Researcher: The target is an HTH cro/C1-type domain-containing protein from Bacillota: MTDTLEIKKIIRMKGFTLDTLSKKIGISRTSLSYKINNIVEFNAQEIKHIQKILELSNEQRDHIFFAEAVDK

The starting design is an antibody Fv: VH: QVQLVQSGAEVKKPGSSVKVSCKASGGTISSLSISWVRQAPGQGLEWMGWIISSKGLKNYAQKFQGRVIITADESSNTAYMELNSLKSEDTAVYYCAKFLLLRRRGSSNSQVVPEEIWGQGTMVTVSS VL: DIVLTQTPLSLPVSLGDQASISCRSSQSMLDSNGNSRPHWYLQKPGQSPKLLIYKTSKRYSGVPDRFSGSGSGTDFTLKISRVEAEDLGVYFCSQMSENAKITFGAGTKLELK

This is the structural model for those sequences.
């Protein structure tokens, strides 16, 4: 499960939009939005690709993409 | 706990529109993932679209794109499905349902029991 | 669009039989863990559909353990180990695509011989 707020924050901090990030990972902007919002899950290749593009550590990757649900 | 109660049966003429309501209780409609599914008499289930208004997200089946409008009104805690340019083929029971979203995986707590709730259905008959 | 093909469309049984229903997708439905995502529903006459199995194999709350789901890739199966009268009705598989569109199989009618 993806931490929607954290990944959106990092995308913005790295100077991306959903449009520019989706083009780099090779999926539509709509598909990326659905995946970030936990409507559809990211696959392992997508997670690895995003980790490389956003320069995430393994710890950050695990925190973002394998988040426990903290409902607030 | 969440309940979905739909508006009553409707009889419509070809070319008109219908707007079916789906009122939530035990939860806030804007935070629910609401899907609309129809079933013509003796036929299978046909997904029409969904809305998650708190996230600003909608999706429609290609078949209904341009004819269906799905909305949610937070003040009345009600979702709506409007189908335009009705034809006899649109005669069906229309369901709203809170569709399944799984919030986590691989964790014992990610086993939070999902809640899937269906409205009672609304019969819409399109006849001249 | 992903097409779900259910077989058989009609499955006549005697009470106590084992029943097996197939759902095949036109495309793979794997999540990031390699787990498939199809759901299974039962619809009895005059009722709304009821969720039986989610995420391929997980039983929904209150579903008896005689129901089991399995499969991977494009091929998925719902099994009923011992059919009871309350199990009669139409079974649907469903899935959500990467474009977040939902599709249903055409249904399998489980009915008495």
């Amino acid at each position: 499960m993806t931490d929607t707020l954290e990944i959106k924050k990092i995308i913005r901090m790295k100077g991306f939009t959903l449009d520019t990030l989706s083009k780099k990972i090779g999926i539509s902007r709509t598909s990326l939005s659905y995946k970030i919002n936990n409507i559809v899950e990211f696959n392992a290749q997508e997670i690895k690709h995003i980790q490389k593009i956003l320069e995430l550590s393994n710890e950050q990757r695990d925190h973002i993409f394998f988040a426990e649900a903290v409902d607030k | 706990q969440v309940q979905l109660v739909q508006s009553g049966a409707e009889v419509k003429k070809p070319g008109s529109s219908v707007k079916v309501s789906c009122k939530a209780s035990g939860g806030t409609i804007s935070s629910l993932s609401i899907s609309w599914v129809r079933q013509a008499p003796g036929q299978g289930l046909e997904w029409m679209g969904w809305i998650i208004s708190s996230k600003g997200l909608k999706n429609y089946a290609q078949k209904f794109q341009g004819r269906v409008i799905i909305t949610a009104d937070e003040s009345s805690n009600t979702a709506y499905m409007e189908l335009n340019s009705l034809k006899s083929e649109d005669t069906a029971v229309y369901y709203c349902a809170k569709f399944l979203l799984l919030r986590r995986r691989g964790s014992s707590n990610s086993q939070v029991v999902p809640e899937e709730i269906w409205g009672q259905g609304t019969m819409v008959t399109v006849s001249s | 669009d992903i097409v779900l093909t259910q077989t058989p469309l009609s499955l006549p049984v005697s009470l106590g039989d084992q029943a097996s229903i197939s759902c095949r997708s036109s495309q793979s439905m794997l999540d990031s863990n390699g787990n498939s995502r199809p759901h299974w529903y039962l619809q009895k006459p005059g009722q709304s559909p009821k969720l039986l199995i989610y995420k391929t194999s997980k039983r929904y709350s209150g579903v008896p353990d005689r129901f089991s789901g399995s499969g991977s890739g494009t091929d998925f199966t719902l099994k009923i180990s011992r059919v009871e009268a309350e199990d009669l009705g139409v079974y649907f598989c469903s899935q959500m695509s990467e474009n977040a569109k939902i599709t249903f199989g055409a249904g399998t009618k489980l009915e008495l011989k």

How does it sit?

Modeller: It has no reliably predicted position on the target. All structures and outcomes here are computed, not measured. H: and L: mark the antibody's heavy and light chains, each numbered sequentially.

Researcher: What does H:Trp50Tyr+H:Asn59Asp do in CDR-H2?

Modeller: The calculation disfavors it. One aromatic ring shrinks and an amide becomes an acid, but neither version docks convincingly, so contacts offer no explanation.

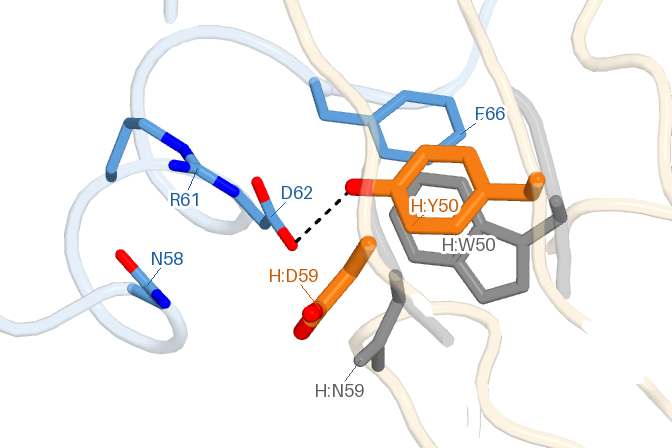
H:Trp50Tyr+H:Asn59Asp near target Asn58, Arg61, Asp62 and Phe66, with the old binder overlaid on the new pose, old side chains gray, new ones orange and target residues blue. These views use one predicted model apiece and draw its polar contacts as dashes; the text goes by what most predictions agree on, which may be fewer bonds.

Researcher: And L:Asp31Tyr+L:Ala100Trp, in CDR-L1 and CDR-L3?

Modeller: This mutant is a poorer predicted binder than the start. Despite two added aromatic rings, its placement remains uncertain.

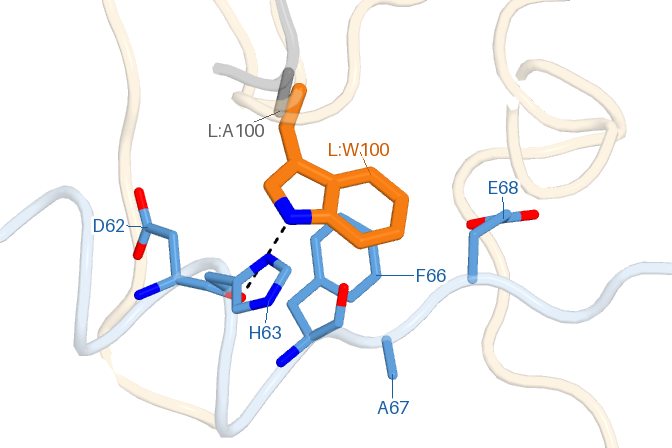
L:Ala100Trp near target Asp62, His63 and Phe66, with the old binder overlaid on the new pose.

Researcher: What about L:Ser97Arg+L:Asn99Trp, both in CDR-L3?

Modeller: It is expected to reduce affinity. Small polar side chains give way to a long cation and a bulky ring, still without a dependable pose.

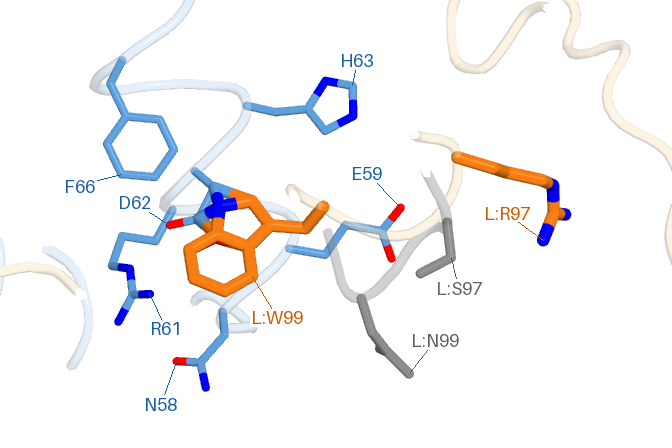
L:Ser97Arg+L:Asn99Trp near target Glu59, Asp62 and Phe66, with the old binder overlaid on the new pose.

Researcher: How does H:Ser107Ala+L:Glu98His fare, in the two CDR3 loops?

Modeller: It is also disfavored by the calculation. A hydroxyl and a negative charge go, with no trustworthy contacts to show which matters. The start remains the working design.

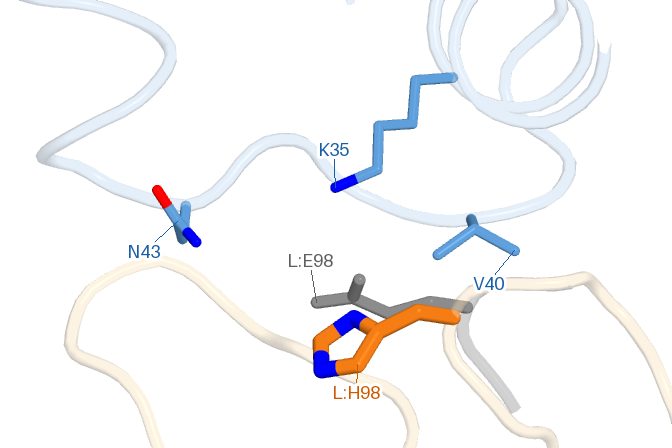
L:Glu98His with target Lys35, Val40 and Asn43.

Researcher: And H:Asn109Ser+H:Gln111Tyr+L:Asn99Glu, in those same loops?

Modeller: That is a better predicted binder and becomes the working design. A credible pose appears, in which H:Tyr111 hydrogen-bonds to target Glu41, L:Glu99 grazes target Ser28 and Tyr34, and H:Ser109 has no stable partner. A tyrosine hydroxyl suits a carboxylate, though the three changes cannot be credited separately.

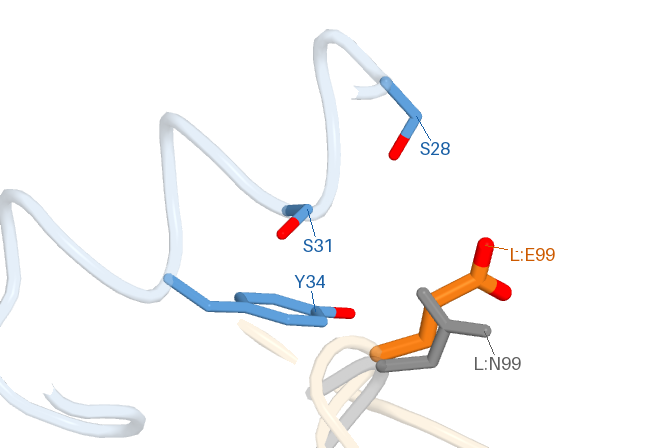
L:Asn99Glu with target Ser28, Ser31 and Tyr34.

Researcher: What happens on adding H:Pro114Asn+L:Glu98Asp, again in the CDR3 loops?

Modeller: It is expected to enhance affinity, and both changes carry forward. L:Asp98 keeps the glutamate's backbone hydrogen bond to target Ser31 and salt bridge to Lys35, and now also rests against that lysine. The shorter acid may fit more snugly, although the like-charged target Glu46 stays close. H:Asn114 loses the proline's faint contact with target Asp71. Elsewhere, H:Lys55 gains a hydrogen bond to the backbone of target Asn37, while H:Arg103 loses one to that of Asn38.

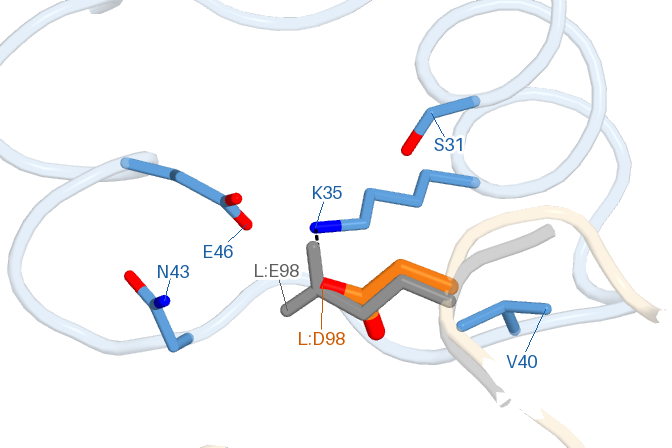
L:Glu98Asp with target Ser31, Lys35 and Glu46.

Researcher: What about H:Leu57Phe+H:Asn59Val in CDR-H2?

Modeller: The calculation strongly disfavors it. In the working design, H:Leu57 lies against target Tyr34, Asn37 and Ile39, and H:Asn59 against Tyr34. The mutant no longer docks reliably. A rigid ring or a branched valine may fit this patch badly, but either could be responsible.

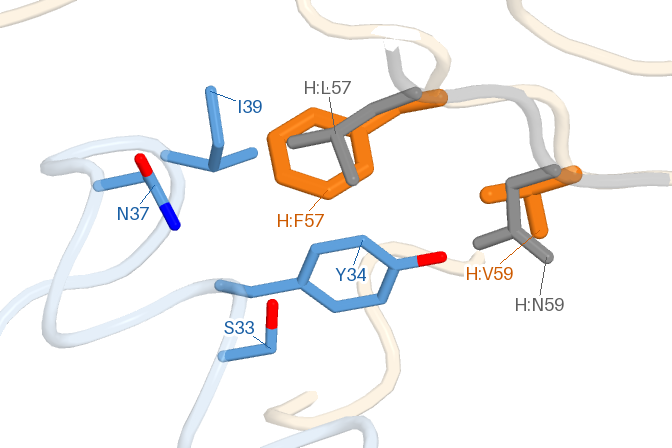
H:Leu57Phe+H:Asn59Val with target Tyr34, Asn37 and Ile39.

Researcher: And H:Phe99Ala+L:Leu30Val, in CDR-H3 and CDR-L1?

Modeller: It is a much poorer predicted binder. Neither position holds the target before or after, yet the antibody shifts. CDR-H3 picks up target Met1, Ala69 and Val70, while CDR-H2 loses contacts with target Tyr34 and Asn37. The larger hydrophobic side chains may support the binding loops from within.

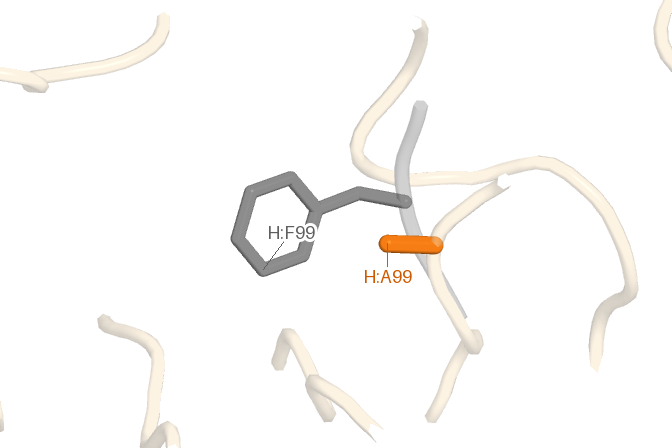
Close-up of H:Phe99Ala, with no target residue near enough to draw.

Researcher: How about L:Thr56Ala in CDR-L2 combined with L:Met96Leu+L:Ser97Asp in CDR-L3?

Modeller: The trio is expected to reduce affinity. L:Ala56 stays off the target, L:Leu96 meets target Val40 as methionine does, and L:Asp97 skims it as serine does. H:Leu101 loses its packing against target Ile39, hinting at an indirect effect that cannot be assigned to one change.

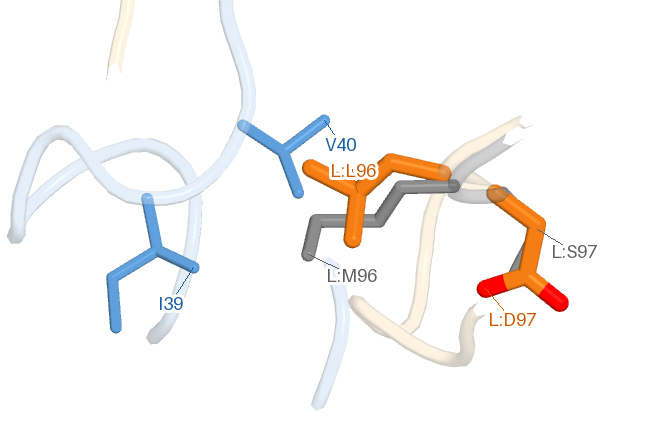
L:Met96Leu+L:Ser97Asp with target Ile39 and Val40.

Researcher: What does H:Leu57Met+L:Met29Tyr do, in CDR-H2 and CDR-L1?

Modeller: It is favored by the calculation and becomes the working design. H:Met57 keeps target Asn37 and Ile39 but lets go of Tyr34, and position L:29 has no steady target contact either way.

The gains lie elsewhere: H:Arg104 meets target Phe66, L:Asp31 rests on target Glu41, and L:Ser32 forms a backbone-to-backbone hydrogen bond with target Phe42. Meanwhile, H:Lys55 and H:Lys58 lose hydrogen bonds, and H:Leu101 leaves target Ile39. Flexible methionine may let the interface settle, or tyrosine may reshape CDR-L1.

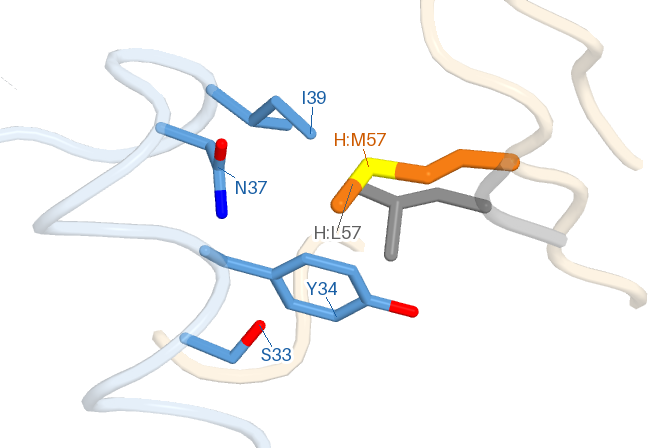
H:Leu57Met with target Tyr34, Asn37 and Ile39.

Researcher: And H:Leu102Lys+H:Ser107Phe in CDR-H3?

Modeller: Predicted affinity is essentially unchanged, so the working design stands. H:Lys102 loses leucine's slight contact with target Glu41. H:Phe107 packs against target Asp62 and Phe66, whereas serine only brushes Phe66. The extra packing brings no net benefit in this pairing.

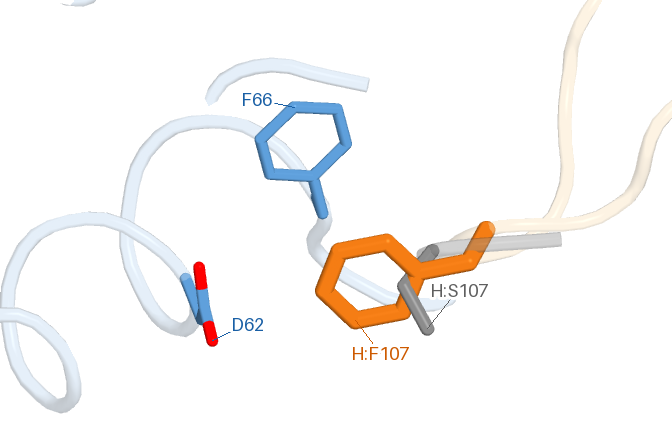
H:Ser107Phe with target Asp62 and Phe66.

Researcher: What about H:Arg103Trp+H:Arg104Ser in CDR-H3 combined with L:Arg37Trp in CDR-L1?

Modeller: That is expected to reduce affinity sharply. H:Arg103 lies against target Met1, Asn38 and Ala69 and hydrogen-bonds to the Asn38 backbone, whereas tryptophan packs only against Ile39. H:Ser104 loses target Phe66. L:Trp37 removes a positive charge near target Lys35 but makes no lasting contact. The pose moves, and H:Met57 leaves target Asn37. Losing the reach of the CDR-H3 arginines may outweigh any relief of repulsion.

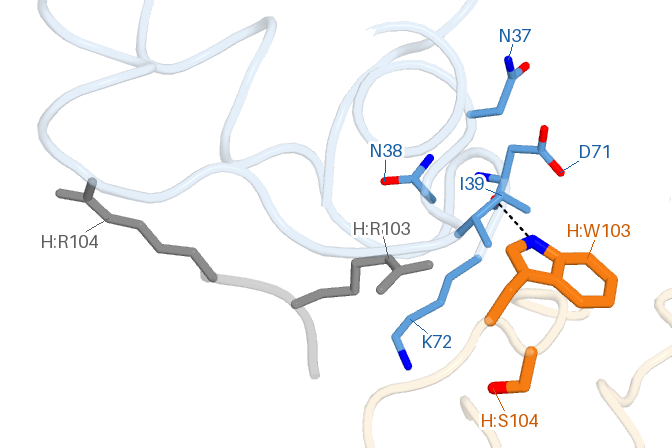
H:Arg103Trp+H:Arg104Ser near target Asn38, Ile39 and Asp71, with the old binder overlaid on the new pose.

Researcher: How does L:Ser97Met+L:Asp98Tyr fare in CDR-L3?

Modeller: It is a far poorer predicted binder, with no dependable pose left. L:Ser97 only skims target Val40, but L:Asp98 engages target Ser31 and Lys35. Tyrosine cannot form the salt bridge, a plausible cause, although the bulkier methionine may contribute.

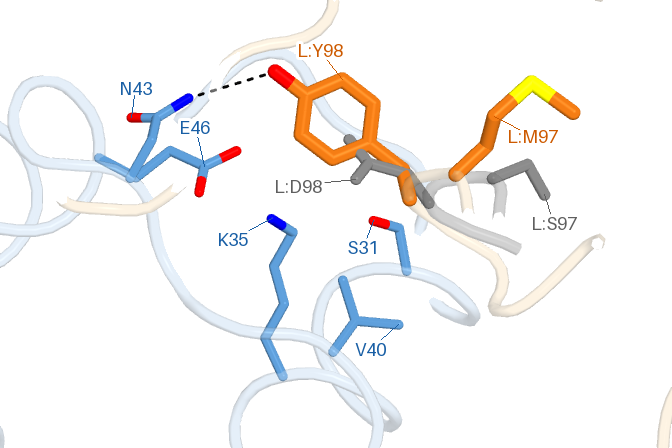
L:Ser97Met+L:Asp98Tyr with target Ser31, Lys35 and Val40.

Researcher: And H:Arg104Glu+H:Gly106Asp in CDR-H3?

Modeller: The calculation disfavors it. H:Glu104 gives up target Phe66, and H:Asp106 loses glycine's light contacts with target Phe66, Ala67 and Glu68. Acids may be unwelcome beside this acidic tail, and replacing glycine may also restrict the loop.

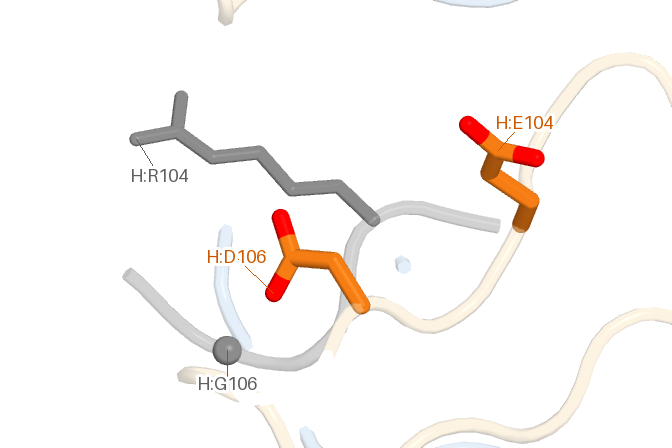
H:Arg104Glu+H:Gly106Asp, with the old binder overlaid on the new pose and no target residue near enough to draw.

Researcher: What about H:Asn114Asp+L:Ser97Asp, in the two CDR3 loops?

Modeller: This pair is expected to enhance affinity and is kept. Position H:114 still has no steady target contact, and L:Asp97 grazes target Val40 as serine does, so the effect looks indirect. H:Arg104 trades target Phe66 for a salt bridge with Glu41, H:Ser107 packs against Phe66, and H:Tyr111 regains its hydrogen bond to Glu41. L:Ser97Asp also belongs to the earlier disfavored trio, so its value may depend on the accompanying changes.

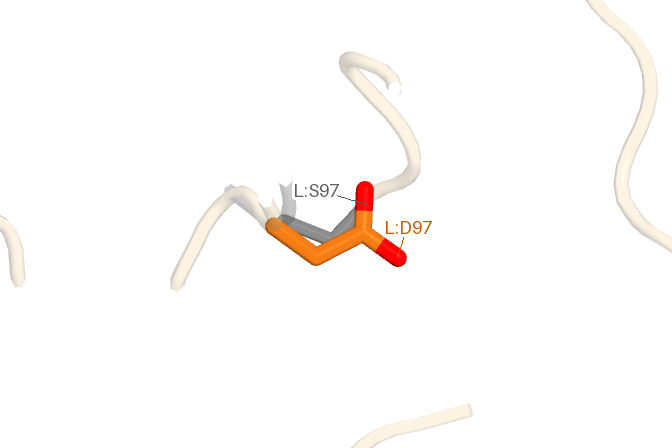
Close-up of L:Ser97Asp, with no target residue near enough to draw.

Researcher: Which design comes out best overall?

Modeller: That last mutant, a far better predicted binder than the start, with a confidently modelled interface. It carries H:Leu57Met+H:Asn109Ser+H:Gln111Tyr+H:Pro114Asp and L:Met29Tyr+L:Ser97Asp+L:Glu98Asp+L:Asn99Glu.

Its sequence is: VH: QVQLVQSGAEVKKPGSSVKVSCKASGGTISSLSISWVRQAPGQGLEWMGWIISSKGMKNYAQKFQGRVIITADESSNTAYMELNSLKSEDTAVYYCAKFLLLRRRGSSSSYVVDEEIWGQGTMVTVSS VL: DIVLTQTPLSLPVSLGDQASISCRSSQSYLDSNGNSRPHWYLQKPGQSPKLLIYKTSKRYSGVPDRFSGSGSGTDFTLKISRVEAEDLGVYFCSQMDDEAKITFGAGTKLELK

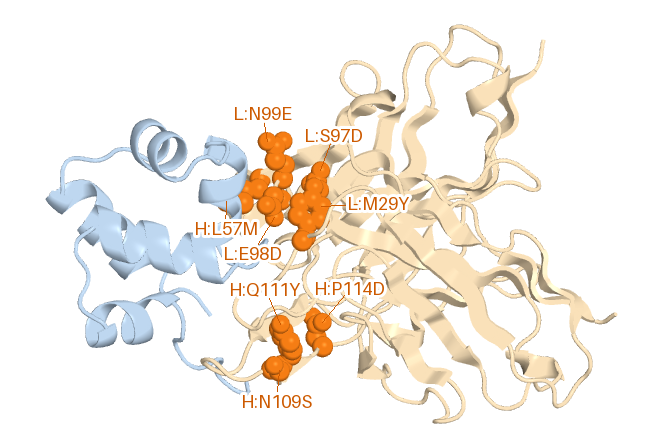
The whole final complex, with the target pale blue, the binder pale orange and side chains that differ from the start as orange spheres.

Researcher: So what does this target want from a binder?

Modeller: On the target's helical face, the predictions favor a short acid at L:98 for Ser31 and Lys35, with L:Glu99 hydrogen-bonding to nearby target Ser28. Target Tyr34 and Ile39 suit hydrophobic cover from H:Trp50 and a flexible H:Met57, which reaches both in the final model. H:Ile52 and L:Ala100 complete that patch.

Along the target's loops, they favor cations and hydrogen-bond donors around Glu41, supplied by H:Arg104, L:Lys55 and H:Tyr111. H:Arg103 reaches target Met1 and the Val70 backbone, while L:Ser32 pairs with the backbone of target Phe42 and joins H:Ser107 against Phe66.

They argue against replacing the CDR-H3 arginines, putting acids at H:104 and H:106, placing aromatic rings at H:57 or L:98, and trimming H:Phe99 and L:Leu30. Each warning comes from combined changes, so it applies most firmly to those combinations.